The target was a MoaD/ThiS family protein from a Bacteroidota bacterium.

Target sequence: MSIQVKLFGPLVDAAGKAEIKIKDIEDTFSLKQEILCQYPAMKDFIFLISVNRKIVKENSTLKSGDEIALLPPFAGG

Starting nanobody, numbered sequentially along its chain: QVQLQESGGGLVQAGGSLRLSCAASGRTFLVLLVGWFRQAPGKEREFVAAVNLYEDGTYYADSVKGRFTISRDNAKNTVFLQMNSLKPEDTAVYYCAGAETMDETTDPSDYDYWGKGTQVTVSS

Predicted starting complex, target first:
């Protein structure tokens, strides 16, 4: 099963592209670990994960066709 | 929590312009969508415009298309509503609202955070 992950902000620069594909991942915790393994530069960033356009705040099961985004925070005040 | 603060309201003659600001503070990265709503006396709160903060998509009510523009600053902590060609029918309290979803929505119940509102009065 393949998962498409959209990147935003400085994560695009860290990965060199705006979207990445990750295979054989069953939940958001494993997804994050695999992404940081493939793109170590992202370890320096804080970001949230969204599944199907809504923020997930805890480990969530993934299924084929889910849309994932990594959302770095806006610069704050 | 997220705090939203509107500013820029006031009295303006028909045909004039105003720019509203919505400043966000607190846990602002929880806000994925910012919308503007308005409520005239005796009427229900109605959708005006929204911007998706990550995909930059903008959405407008038909009654304001071509006259109002939603935008945001480089820091993305402030969202603006530029209101041109104002009409007496635009008179209302304008509310800034934030949502933890990127889904396009005009339903006030889908918005999690609300400002206290700013009065806009358009005289003829």
């Amino acid at each position: 099963m393949s998962i498409q992950v959209k990147l935003f902000g400085p994560l695009v620069d860290a990965a060199g592209k705006a979207e990445i594909k990750i295979k054989d991942i069953e939940d958001t915790f494993s997804l994050k670990q695999e992404i940081l393994c493939q793109y170590p530069a992202m370890k320096d960033f804080i970001f949230l994960i969204s599944v199907n356009r809504k923020i997930v705040k805890e480990n969530s099961t993934l299924k084929s066709g889910d849309e994932i985004a990594l959302l770095p925070p806006f610069a704050g005040g | 929590q997220v705090q939203l603060q509107e500013s820029g309201g006031g009295l303006v003659q028909a045909g004039g312009s105003l720019r509203l600001s919505c400043a966000a503070s607190g846990r602002t990265f929880l806000v994925l969508l910012v919308g503007w709503f308005r409520q005239a006396p005796g009427k229900e709160r109605e959708f005006v415009a929204a911007v998706n903060l990550y995909e930059d998509g903008t959405y407008y009510a038909d009654s304001v298309k071509g006259r109002f523009t939603i935008s945001r600053d480089n820091a993305k902590n402030t969202v603006f509503l530029q209101m041109n060609s104002l009409k007496p029918e635009d008179t209302a309290v304008y509310y800034c609202a934030g949502a933890e979803t990127m889904d396009e929505t005009t339903d006030p119940s889908d918005y999690d955070y609300w400002g206290k509102g700013t009065q806009v009065t358009v005289s003829s």

Every structure and binding effect described here was predicted by computation, not measured.

The first design put F29Y, L53F and Y54L into the starting nanobody, the initial incumbent. Binder Phe29 had rested on the target's Leu48 and Pro73, and Leu53 on its Phe74. Binder Tyr54 had touched the target's Phe8, Leu71 and Phe74 and hydrogen-bonded to its Pro72 backbone. The variant was predicted to engage the target far less strongly than the incumbent did. No reliable pose emerged, although leucine could not have supplied tyrosine's ring or hydroxyl.

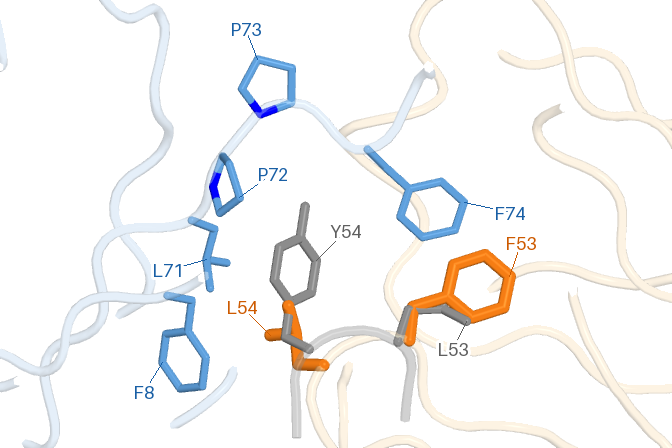
Y54L and L53F near Phe8, Leu71 and Phe74, with old side chains gray, new ones orange and target residues blue. These views use one predicted model apiece and draw its polar contacts as dashes; the description keeps to bonds found in a majority of the models.

Next came L30F and L32A in CDR1. Leu30 had only grazed the target's Leu48, Ile55 and Lys57, while Leu32 had leaned on its Ile55 and Leu71. Set against the incumbent, this variant was a stronger predicted binder, and it took over. The pose shifted: Phe30 spread across the target's Ile46, Phe47, Leu48, Pro72 and Pro73, Ala32 merely brushed Ile55, and binder Phe29 gained a backbone hydrogen bond to target Phe74. The ring probably covered this nonpolar patch better, perhaps with alanine making room.

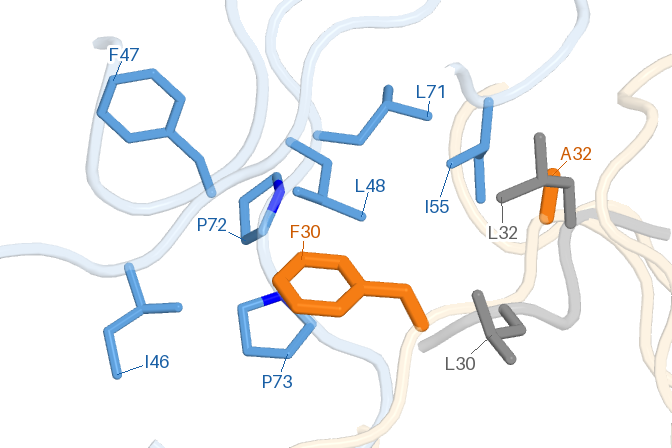
L30F and L32A beside target Ile46, Phe47, Leu48, Ile55 and Pro73.

Y54W, E100R and Y113R followed. Tyr54 had lain against the target's Phe8, Leu71 and Pro72, while Glu100 had formed a salt bridge, and Tyr113 a hydrogen bond, with its Lys57. With these mutations, the binder was expected to bind worse. Trp54 kept the packing but lost the hydrogen bond to target Pro72, Arg113 found no steady partner, and Arg100 put positive charge beside Lys57. Repulsion and lost polar bonds could both have contributed.

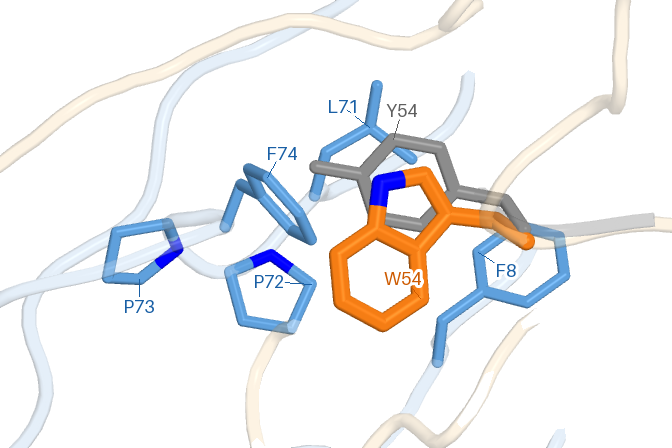
Y54W with target Phe8, Leu71 and Pro72.

Another design combined Y54L, E100S and M102V. Tyr54 and Glu100 had held the contacts just described, and Met102 had gripped the target's Arg53 through packing and backbone hydrogen bonds. Predicted binding was greatly reduced. The model found no trustworthy pose, so shortening these side chains together left the cause unresolved.

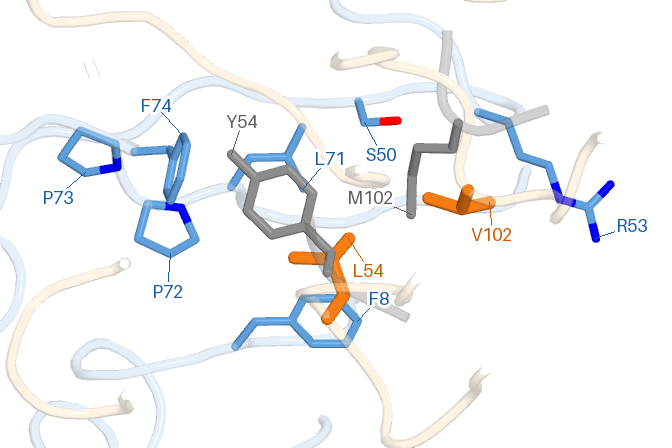
Y54L and M102V near target Phe8, Arg53 and Leu71.

V31I and Y54D changed a valine that touched the target's Phe74 and the tyrosine lying on its Phe8, Leu71 and Pro72. In the model, this variant engaged the target far more weakly than the incumbent. Its placement was uncertain, but aspartate plausibly suited that nonpolar surface poorly, since burying a charge means stripping away its water.

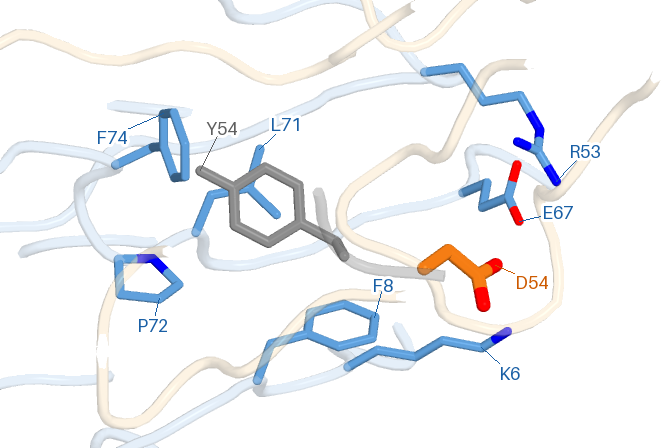
Y54D near target Phe8, Leu71 and Pro72.

T28F was paired with N52Q. Thr28 had touched the target's Pro73 and Gly76, and Asn52 had just reached its Arg53. The variant was a stronger computed binder and became the incumbent. Phe28 settled on target Ile46, while Gln52 remained peripheral. Binder Phe30 moved from Ile46 toward Ile55 and Lys57, and Phe29 lost its backbone hydrogen bonds. The new hydrophobic contact seemed the likelier benefit, though the mutations were not separated.

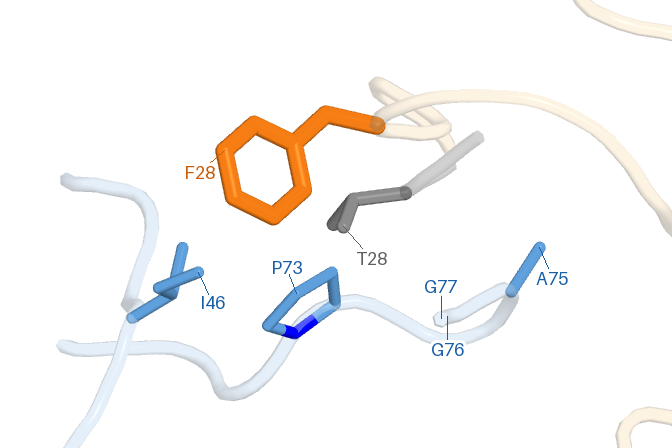
T28F with target Ile46, Pro73 and Gly76.

R27M and L53M replaced an arginine without a steady target contact and a leucine resting on the target's Phe74. The binder was predicted to bind worse with them. Met27 found no partner, Met53 still touched Phe74, and binder Phe30 slid from the target's Ile55 and Lys57 toward Phe47 and Pro72. These contacts did not explain the decline.

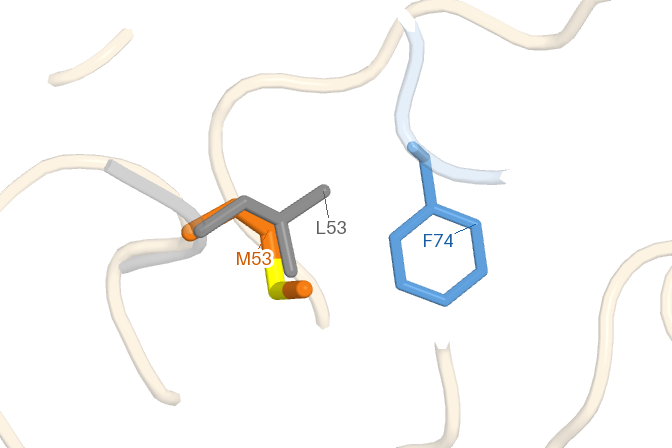
L53M beside target Phe74.

In the design with F30W and E100V, the outgoing Phe30 had touched the target's Leu48, Ile55 and Lys57, and Glu100 had paired with that lysine. Modelled binding fell. Trp30 covered more surface and hydrogen-bonded to the target's Leu71 backbone. Val100 kept the backbone bond to target Ile55 but could not form the salt bridge. That loss may have outweighed the extra packing, or the larger ring may have fitted awkwardly.

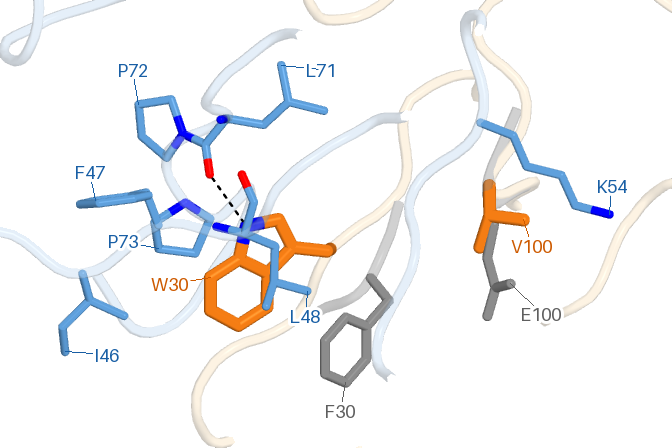
F30W and E100V among target Ile46, Leu48, Lys54 and Leu71.

F28T and E100Q altered the ring on the target's Ile46 and the acid paired with its Lys57. The variant was predicted to engage the target less strongly than the incumbent. Thr28 touched target Pro73 instead, and Gln100 retained the backbone bond to Ile55 without the salt bridge. Glutamine is shaped much like glutamate, which pointed toward charge, although the lost ring could also have mattered.

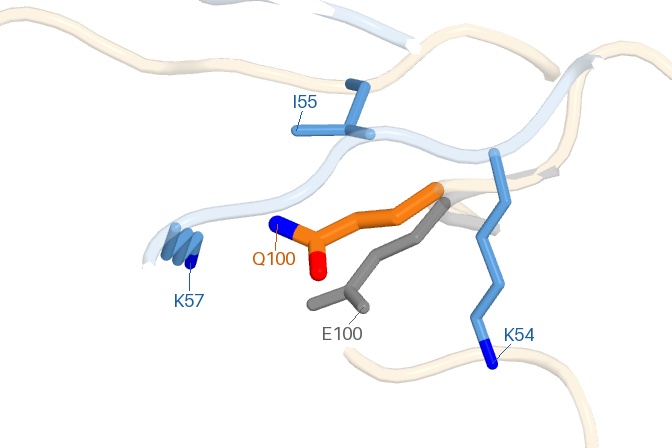
E100Q with target Lys54, Ile55 and Lys57.

F28T was then combined with F30L, replacing the rings that lay on the target's Ile46 and on its Leu48, Ile55 and Lys57. Against the incumbent, this was a weaker predicted binder. Thr28 made no lasting contact, Leu30 missed Ile55, and binder Phe29 stopped packing against target Phe74. CDR1 probably covered too little nonpolar surface with both rings gone.

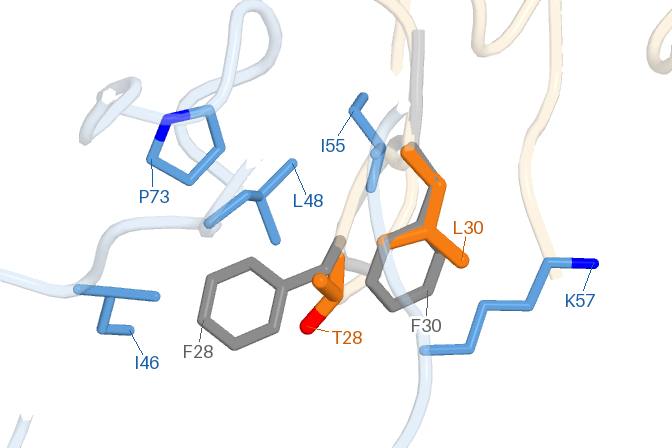
F30L and F28T near target Ile46, Leu48, Ile55 and Lys57.

L53N and D103Y came next. Leu53 had touched the target's Phe74, and Asp103 had formed a salt bridge with its Arg53. With both mutations, the binder was expected to bind far worse. No dependable pose was found. Putting an amide against an aromatic ring, or removing the arginine's acidic partner, might each have been costly.

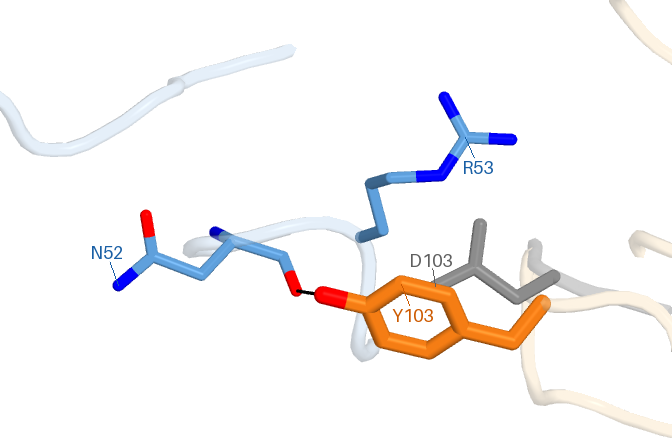
D103Y beside target Asn52 and Arg53.

Y54R and E100S replaced the tyrosine on the target's Phe8, Leu71 and Pro72 and the glutamate at its Lys57. Computed binding dropped sharply. In a shifted pose, Arg54 still hydrogen-bonded to the target's Pro72 backbone but left Phe8, and Ser100 made no salt bridge. Keeping that hydrogen bond was apparently not enough with the ring and the acid both removed.

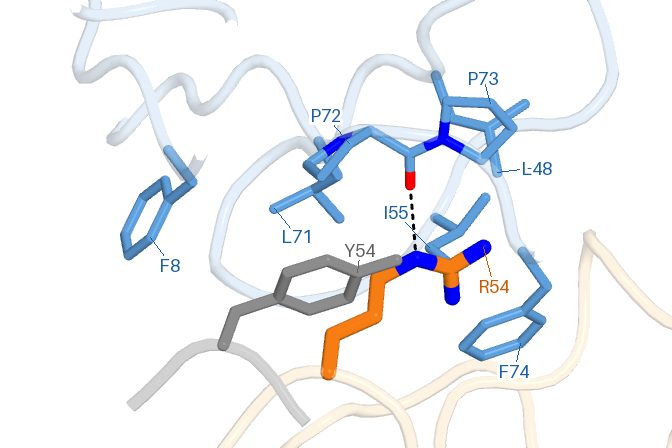
Y54R among target Phe8, Leu71, Pro72 and Phe74.

F30Y and Y113R changed the ring on the target's Leu48, Ile55 and Lys57 and a tyrosine that now scarcely reached Lys57. The variant was predicted to engage the target about as strongly as the incumbent, which stayed in place. Tyr30 kept the same partners, and Arg113 had none that lasted. The added hydroxyl seemed tolerated, and position 113 had little to lose in this pose.

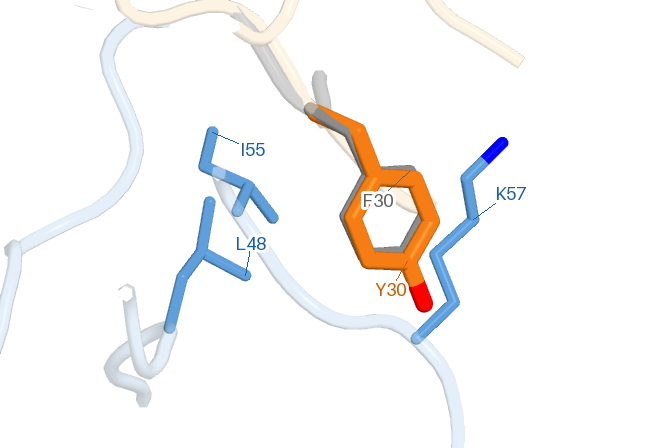
F30Y against target Leu48, Ile55 and Lys57.

L53I, E100D and D112E were tried together. Leu53 had rested on the target's Phe74, Glu100 had bonded to its Ile55 backbone and Lys57, and Asp112 had lacked a steady partner. This variant was a stronger modelled binder and became the incumbent. Ile53 stayed on Phe74, Asp100 kept both bonds while packing against the target's Lys54 and Ile55, and Glu112 brushed Lys54. Binder Phe28 and Phe29 gained backbone hydrogen bonds to target Ala75 and Phe74, while Phe30 left Ile55 and Lys57. The conservative swaps may have let the loops seat better, though none could be credited alone.

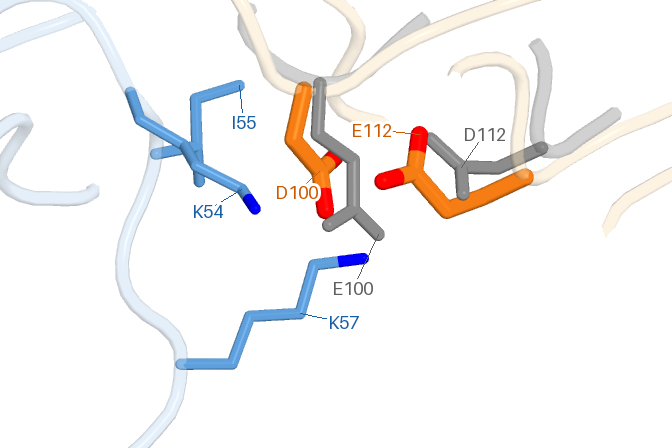
E100D and D112E with target Lys54, Ile55 and Lys57.

F28T returned alongside D100E. Phe28 had touched the target's Ile46, Gly76 and Gly77 and bonded to its Ala75 backbone, while Asp100 had paired with its Lys57. The binder was expected to bind about equally well, so the incumbent remained. Thr28 moved to target Pro73, Glu100 preserved the salt bridge, and binder Val79 and Met102 picked up contacts with target Phe74 and Phe8, respectively. Either acid apparently served, and the ring at position 28 seemed dispensable here.

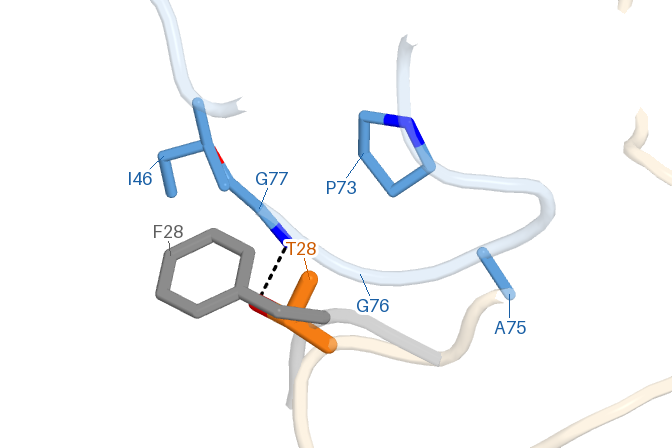
F28T near target Ile46, Pro73, Ala75 and Gly76.

F28Y and F29L changed the ring on the target's Ile46, Gly76 and Gly77 and its neighbor on target Phe74. Predicted binding declined. Tyr28 kept that packing and added Pro73 but lost the backbone bond to Ala75, while Leu29 retained the contacts of Phe29. The lost bond or the smaller side chain might have mattered, but the contacts gave no clear answer.

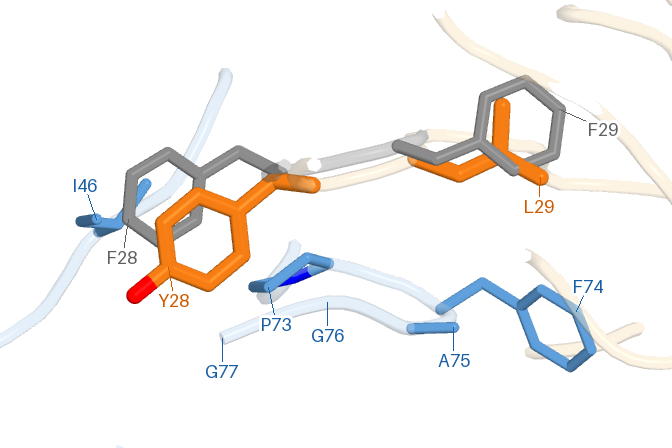
F28Y and F29L with target Ile46, Phe74, Ala75 and Gly76.

The best design overall carried T28F, L30F, L32A, N52Q, L53I, E100D and D112E. It was predicted to bind far better than the starting nanobody, with a confidently modelled interface.

Final sequence: QVQLQESGGGLVQAGGSLRLSCAASGRFFFVALVGWFRQAPGKEREFVAAVQIYEDGTYYADSVKGRFTISRDNAKNTVFLQMNSLKPEDTAVYYCAGADTMDETTDPSDYEYWGKGTQVTVSS

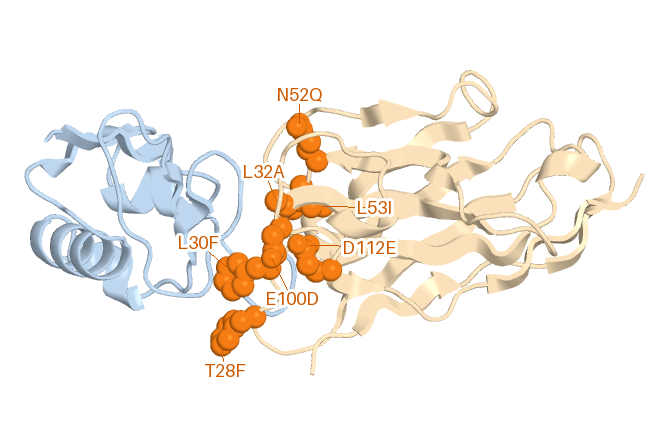
The final complex, with the target pale blue, the binder pale orange and side chains that differ from the start as orange spheres.

Although mutations always came in groups, the predictions favored a consistent pattern: hydrophobic side chains over the target's nonpolar face, and acids opposite its basic residues. Binder position 30 suited phenylalanine or tyrosine near target Leu48, accompanied by a small alanine at 32. Phenylalanine at 28 was compatible with the best predicted binding but not always needed. Binder Phe29, Val31 and a branched hydrophobic residue at 53 surrounded target Phe74, with the CDR1 backbone hydrogen-bonding to Phe74 and Ala75.

Binder Tyr54 offered both a ring for target Phe8 and Leu71 and a hydrogen bond to Pro72, and every design replacing it had weaker predicted binding. The predictions also favored aspartate or glutamate at binder position 100, facing target Lys57, and retaining binder Glu55, Met102 and Asp103 around target Arg53. They argued against neutral or positive residues at 100, charges at 54, and stripping the rings from 28 and 30 together. A bulkier side chain with more contacts was no guarantee of stronger predicted binding.